User: The target is a general stress protein from Bacillales: MQQVTTEQEIEQAFVQHEKVFVFKNSTTCPISEAAFEELKAFDEANDTGIPVYYLHVQDSRSLSNWVADEWSIKHESPQALLLKEFDVVWSKSHYDIKKDSLLDAARA

My starting design is an 81-residue minibinder: GEERMRELLRVVRAILEDVAERELRKAKRSEWKQIKINAYNIIQPIIRAYASSKEEYKEYKRGVLRLMRKVFSRYEAEIDQ

Computed backbone of the complex, before any changes:
Amino acid sequence: MQQVTTEQEIEQAFVQHEKVFVFKNSTTCPISEAAFEELKAFDEANDTGIPVYYLHVQDSRSLSNWVADEWSIKHESPQALLLKEFDVVWSKSHYDIKKDSLLDAARA
Amino acid sequence: GEERMRELLRVVRAILEDVAERELRKAKRSEWKQIKINAYNIIQPIIRAYASSKEEYKEYKRGVLRLMRKVFSRYEAEIDQ
Repeated sequence: MQQVTTEQEIEQAFVQHEKVFVFKNSTTCPISEAAFEELKAFDEANDTGIPVYYLHVQDSRSLSNWVADEWSIKHESPQALLLKEFDVVWSKSHYDIKKDSLLDAARA
Repeated sequence: GEERMRELLRVVRAILEDVAERELRKAKRSEWKQIKINAYNIIQPIIRAYASSKEEYKEYKRGVLRLMRKVFSRYEAEIDQ
């Protein structure tokens, strides 16, 4: 999985991929730390070819806000999103972010 | 609206065909990703210039990205034969 800091990094992914995972991480939150460990476990198990990106909300507030605006989705942190070009096809937040739910979303 | 999307896609298609013919055909497979990203970077400002609203921008961007994937995958398939 890859950290992103710019809108262009996410947009460029859609040149090759129809869907992209984006994870919003809060670096000061134990709930977000637990969710990030679930994301790491998912990324190790991910056999779908769907790219996995994450951002640190505290360091990339404008990017986090842009994602919420571009896909018309309420900002939460932690938040895991499966994005299509302009649709959120799956989202989970807080304790609902689990390795198995991420795998199920990737394989759906 | 519709006429403006059609004009946008015509302009974009010309750029994509040119990139595919001059760069993709001559490149190693490992270089294809960067070539496509570079093409998108040239095209992205054009999408913004055509759109008058957030809704148009989303619609035009969706159409352009679908066209890019279609054109490039066609050329890649021909090269891989």

Where do they meet?

Advisor: Every structure and outcome here is computed, and none is measured. The binder's second helix lies against target Gln12, Val15 and Gln16. Its third helix covers target Phe14, Val15 and Phe86 and forms salt bridges with Glu11, Asp69, Glu70 and Glu85.

Each candidate mutates the best design so far and is compared with it. Mutations carry forward only when the prediction improves.

User: What does K54G/L65T do?

Advisor: Predicted binding is weaker. On the third helix, glycine removes the charge that pairs binder Lys54 with target Asp69, while threonine offers less hydrophobic surface than Leu65 to target Phe14 and Val15. Either loss could matter, and the candidate cannot be placed reliably on the target.

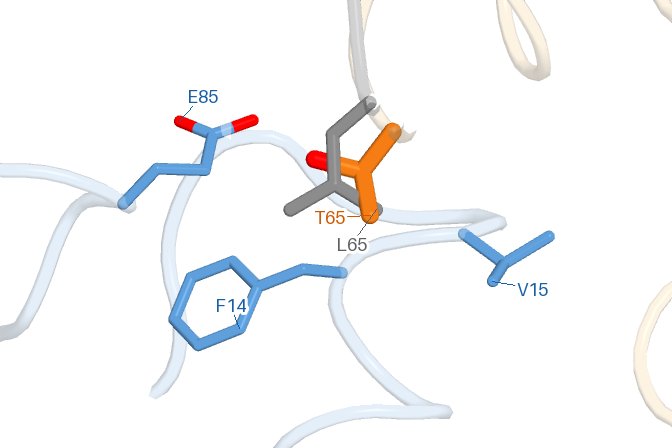
L65T beside target Phe14, Val15 and Glu85, with the old side chain gray, the new one orange and target residues blue. The close-ups each come from a single predicted structure, whose polar contacts are dashed; the description keeps to bonds found in a majority of the models.

User: And R62E?

Advisor: It is expected to reduce affinity. Binder Arg62 rests against target Phe86, between Glu85 and Asp87. No dependable pose emerges for glutamate, but repulsion from those acids is plausible.

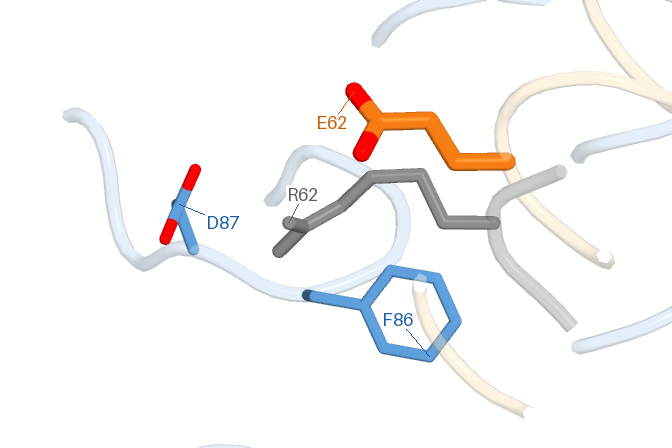
R62E with target Phe86 and Asp87.

User: How about R62K/L65S?

Advisor: This candidate is less likely to bind, by the model, and its placement is uncertain. Lysine keeps the charge near target Phe86 but changes the shape, while small, polar serine probably covers target Phe14 and Val15 poorly. Their effects cannot be separated.

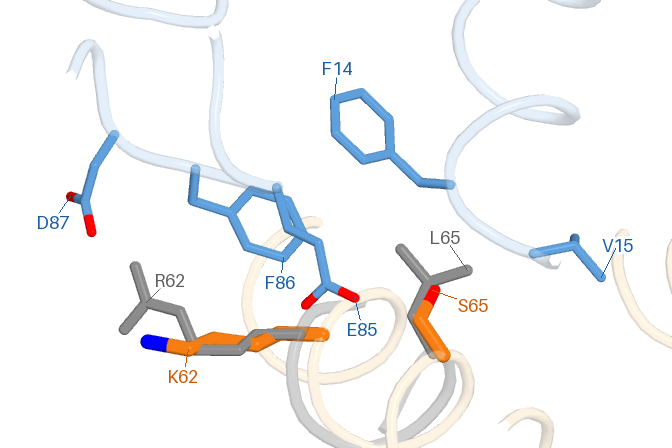
R62K/L65S with target Phe14, Val15 and Phe86.

User: What happens with K26R?

Advisor: Predicted binding is essentially unchanged. Neither side chain keeps contact with the target from this first-helix position. Elsewhere, binder Arg62 gains a salt bridge to target Asp87 and binder Leu65 reaches target Phe86, without evident benefit.

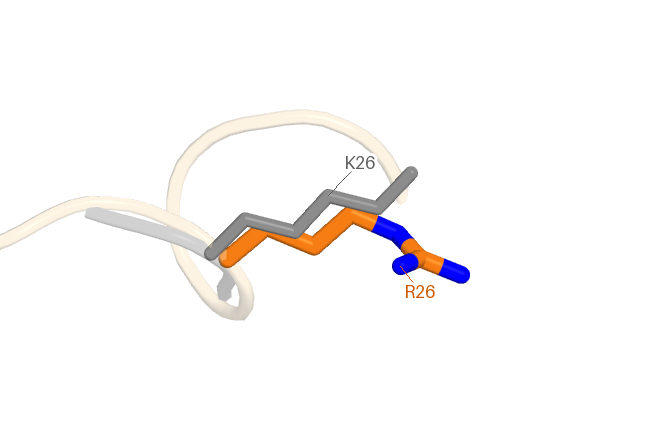
K26R, with no target residue close enough to draw.

User: What about K58Q/L65R?

Advisor: The modelled interface deteriorates, leaving no trustworthy pose. Binder Lys58 only grazes target Asp69, Glu70 and Phe86, whereas binder Leu65 sits on target Phe14 and Val15. A charge on that hydrophobic patch may be costly, though the glutamine could contribute.

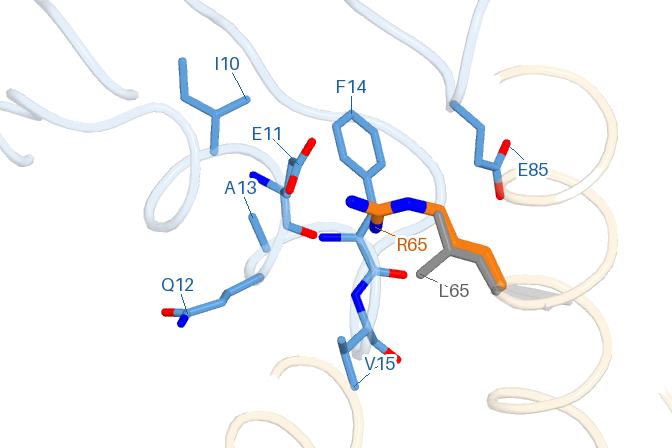
L65R overlaid on the earlier pose, near target Glu11, Phe14 and Val15.

User: How does R69K fare?

Advisor: Predicted binding is far weaker. Binder Arg69, on the third helix, hydrogen-bonds to the target's Phe14 backbone, touches Val15 and pairs with Glu85. Lysine keeps the charge, so charge alone seems insufficient, but without a reliable pose the cause stays open.

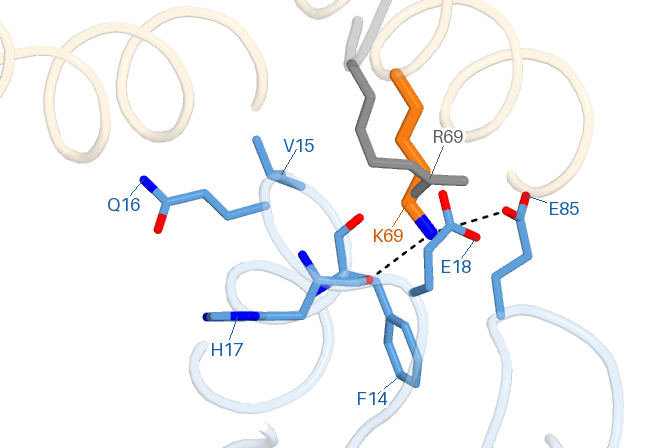
R69K with target Phe14, Val15 and Glu85.

User: And K36V/Y40V?

Advisor: Expected affinity stays about level. On the second helix, binder Lys36 and Tyr40 contact target Gln16 and Val15, respectively. The valines meet target Gln12 and Gln8 instead, in a shifted pose whose new contacts may offset those lost.

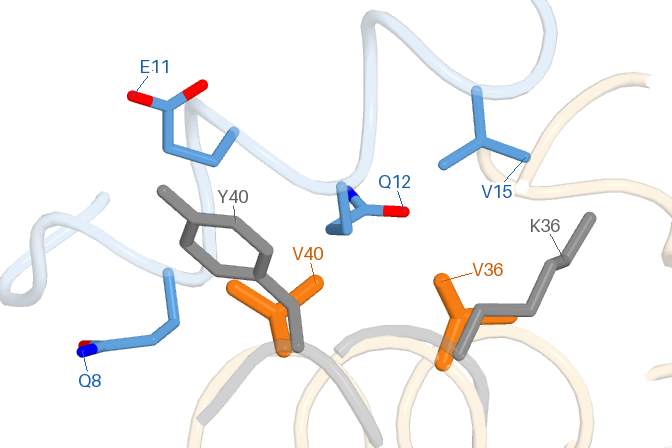
K36V/Y40V near target Gln8, Gln12 and Val15, with the old binder overlaid on the new pose.

User: What comes of L16V/I42R?

Advisor: The pair is expected to enhance affinity and carries forward. Binder positions 16 and 42, on the first and second helices, make no lasting target contact before or after. The contacts don't explain the gain, though an effect on the binder's own fold is possible.

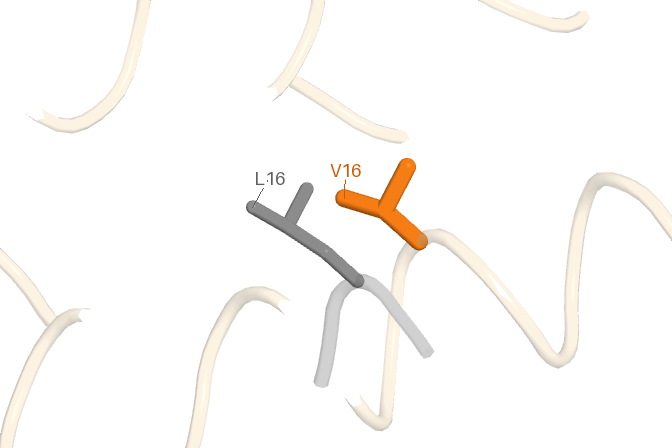
L16V, with no target residue within drawing range.

User: What does R69A do?

Advisor: Predicted binding is stronger, making this the best design so far. Alanine gives up arginine's hydrogen bond and salt bridge and only brushes target Phe14 and Val15. Meanwhile, binder Lys36 reaches target Val15, binder Arg62 hydrogen-bonds to the target's Phe86 backbone, and binder Leu65 moves from target Phe14 and Val15 to Glu11. This resettling may outweigh the losses.

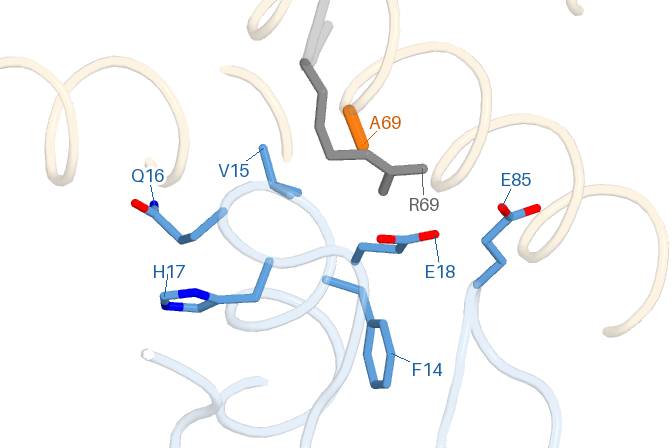
R69A with target Phe14, Val15 and Glu85.

User: And R74A?

Advisor: The prediction hardly moves. That fits a third-helix position where neither arginine nor alanine steadily touches the target.

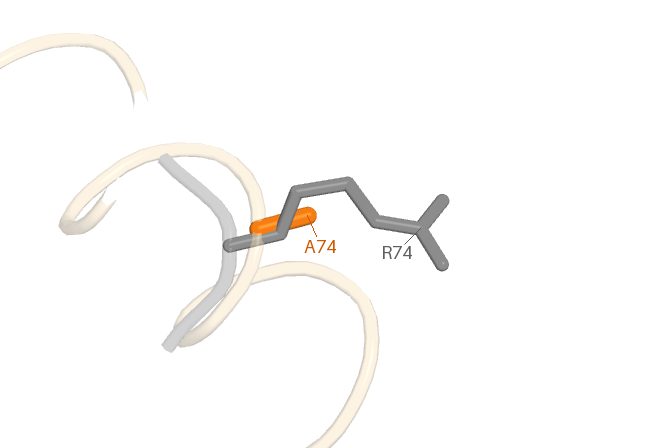
R74A, with no target residue near enough to show.

User: How about Y40R/K61H?

Advisor: By the model, this candidate is far less likely to bind. Binder Tyr40 hydrogen-bonds to target Glu11 and lies against it and Val15. Binder Lys61 bridges target Glu11 and Glu70 while touching Phe86. Arginine lacks the ring, and histidine is shorter than lysine and mostly neutral, so both may disrupt this network, although no clear pose shows how.

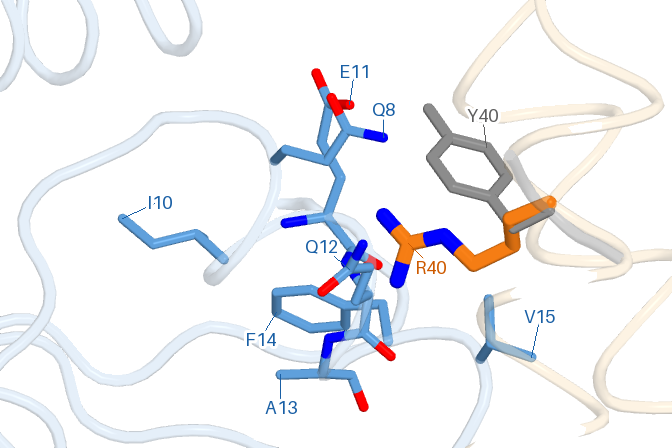
Y40R overlaid on the earlier pose, near target Glu11 and Val15.

User: What about I37V/K54H?

Advisor: Predicted affinity is similar. Binder Val37 touches target Gln12 as isoleucine does, and binder His54 replaces the salt bridge to target Asp69 with a hydrogen bond. Keeping both partners may explain the tolerance.

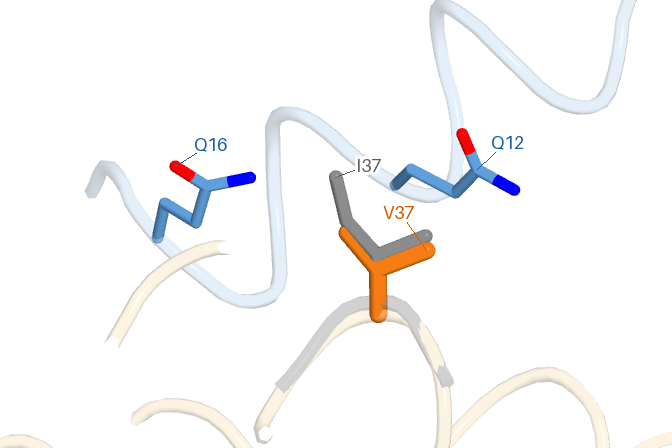
I37V with target Gln12 and Gln16.

User: What happens with A14E/N41R?

Advisor: The modelled interface deteriorates sharply, with no settled pose. Binder Asn41 hydrogen-bonds to target Gln8 and Gln12, a spacing arginine may be too long for. Binder Ala14 has no steady target contact, but glutamate there could disturb the first helix.

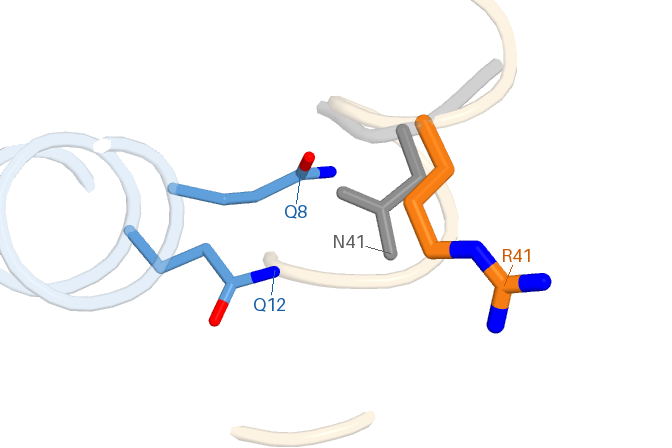
N41R overlaid on the earlier pose, beside target Gln8 and Gln12.

User: And K58Y/K61I?

Advisor: Predicted binding is much weaker. Binder Tyr58 trades lysine's hydrogen bond to the target's Asp69 backbone for one to Trp66, and lies against Trp66, Glu70 and Phe86. Binder Ile61 still touches target Glu11 and Phe86 but cannot form salt bridges. Binder Lys54 also loses its bridge to target Asp69, and binder Gln44 its hydrogen bond to target Glu11. Added packing apparently cannot replace these polar links.

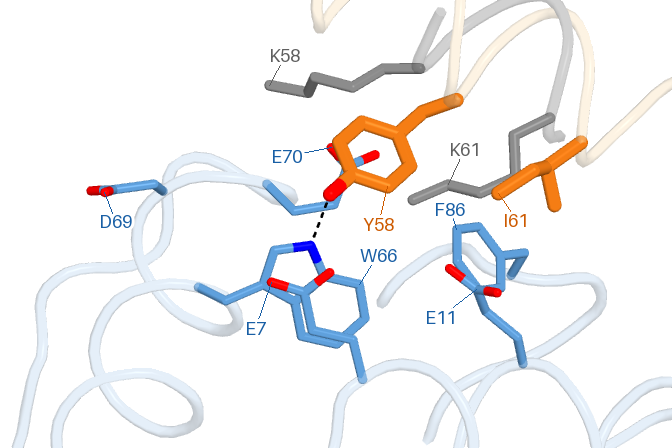
K58Y/K61I with target Glu11, Trp66, Asp69, Glu70 and Phe86.

User: How does K26R/A69Y fare?

Advisor: It is expected to enhance affinity greatly, and both mutations carry forward. Where alanine scarcely reaches the target, binder Tyr69 lies across target Gln16, His17 and Glu18. The gain comes despite binder Arg62 losing two hydrogen bonds to the target backbone and binder Phe72 leaving target Val15. Binder Arg26 makes no steady contact and changes little when tried alone, so tyrosine is the likelier cause.

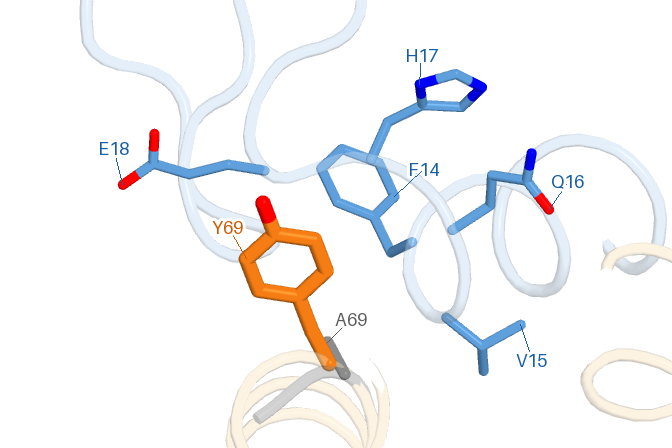
A69Y with target Gln16, His17 and Glu18.

User: What does L65F/R66Y do?

Advisor: The candidate is less likely to bind, by the model. Binder Phe65 keeps leucine's contacts with target Glu11 and Phe86. Binder Tyr66 still touches target Glu85, but without arginine's salt bridge and backbone hydrogen bond. Binder Asn41 and Gln44 each lose a hydrogen bond too, and these losses may outweigh the packing gained elsewhere.

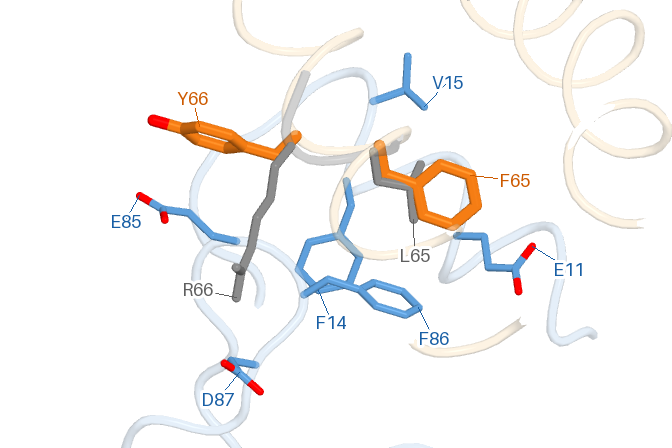
L65F/R66Y with target Glu11, Glu85 and Phe86.

User: And I37E?

Advisor: Modelled binding holds steady. Glutamate rests on target Gln12 as isoleucine does, suggesting this position need not be hydrophobic.

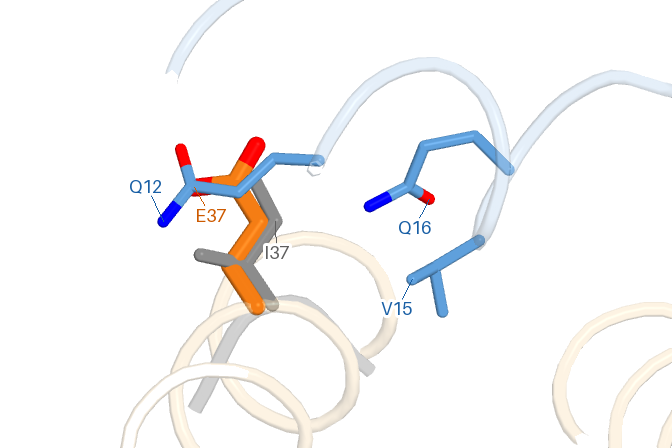
I37E with target Gln12, Val15 and Gln16.

User: How about Q44Y/Y69H?

Advisor: This pair is expected to reduce affinity. Binder Gln44 hydrogen-bonds to target Gln8 and Glu11, whereas tyrosine finds no stable partner. Binder His69 spans target Val15 through Glu18, though binder Arg66 loses its bond to the target's Glu85 backbone. The missing hydrogen bonds are a plausible cause, but neither mutation is isolated.

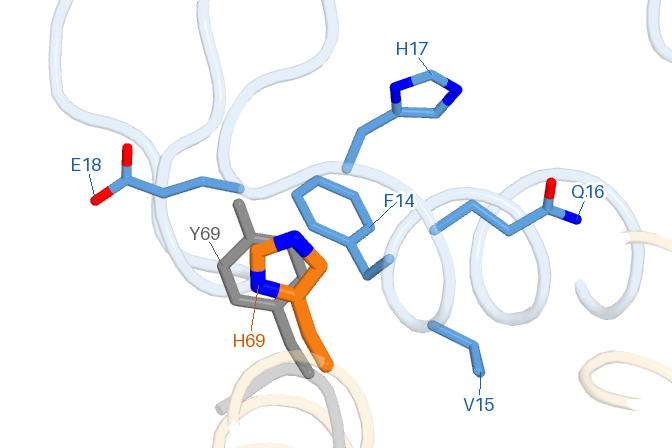
Y69H with target Val15, Gln16, His17 and Glu18.

User: What comes of K61I/Y69W?

Advisor: Predicted binding is far weaker. Binder Trp69 covers tyrosine's partners plus target Val15, but binder Ile61 again forfeits the salt bridges to target Glu11 and Glu70, and binder Lys54 loses its bridge to target Asp69. This echoes the other Lys61 replacements, although each comes with a second mutation.

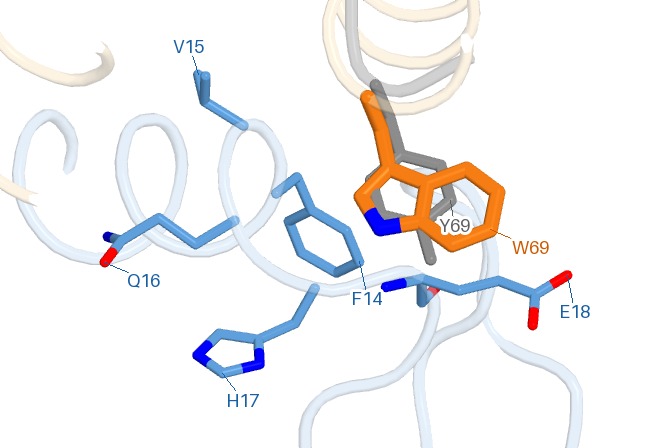
Y69W with target Val15, Gln16, His17 and Glu18.

User: Which design is best overall?

Advisor: The one carrying L16V/K26R/I42R/R69Y. Its predicted binding is far stronger than the starting design's, and its interface is modelled with confidence.

Its sequence is: GEERMRELLRVVRAIVEDVAERELRRAKRSEWKQIKINAYNRIQPIIRAYASSKEEYKEYKRGVLRLMYKVFSRYEAEIDQ

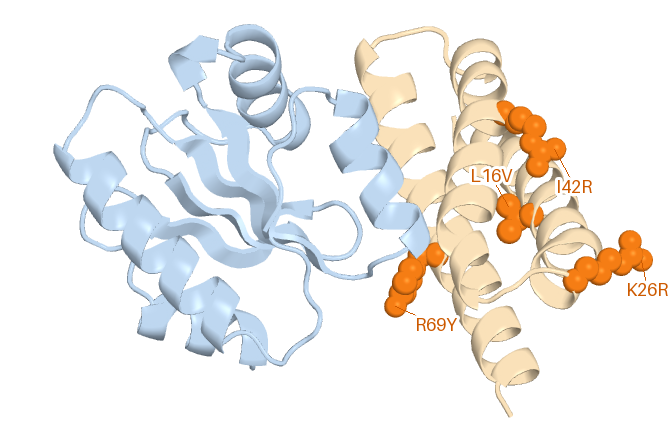
The final complex, with the target pale blue, the binder pale orange and side chains that differ from the start as orange spheres.

User: What does this target want from a binder?

Advisor: The predictions favor positive side chains facing the target's acids: binder Lys61 between Glu11 and Glu70, and binder Arg66 at Glu85. They favor tyrosine at binder position 69, across target Gln16 to Glu18, and hydrophobic cover for target Val15 and Phe86 from binder Tyr40, Met68 and Leu65. The amides of binder Asn41 and Gln44 appear suited to target Gln8, Glu11 and Gln12, while binder position 37 tolerates variety.

They disfavor glutamate at binder position 62 and lysine at 69. On the less certain evidence of paired mutations, they also argue against replacing the binder's Lys61 or Arg66, putting polar or charged residues at 65, or exchanging the amides at 41 and 44 for bulkier side chains.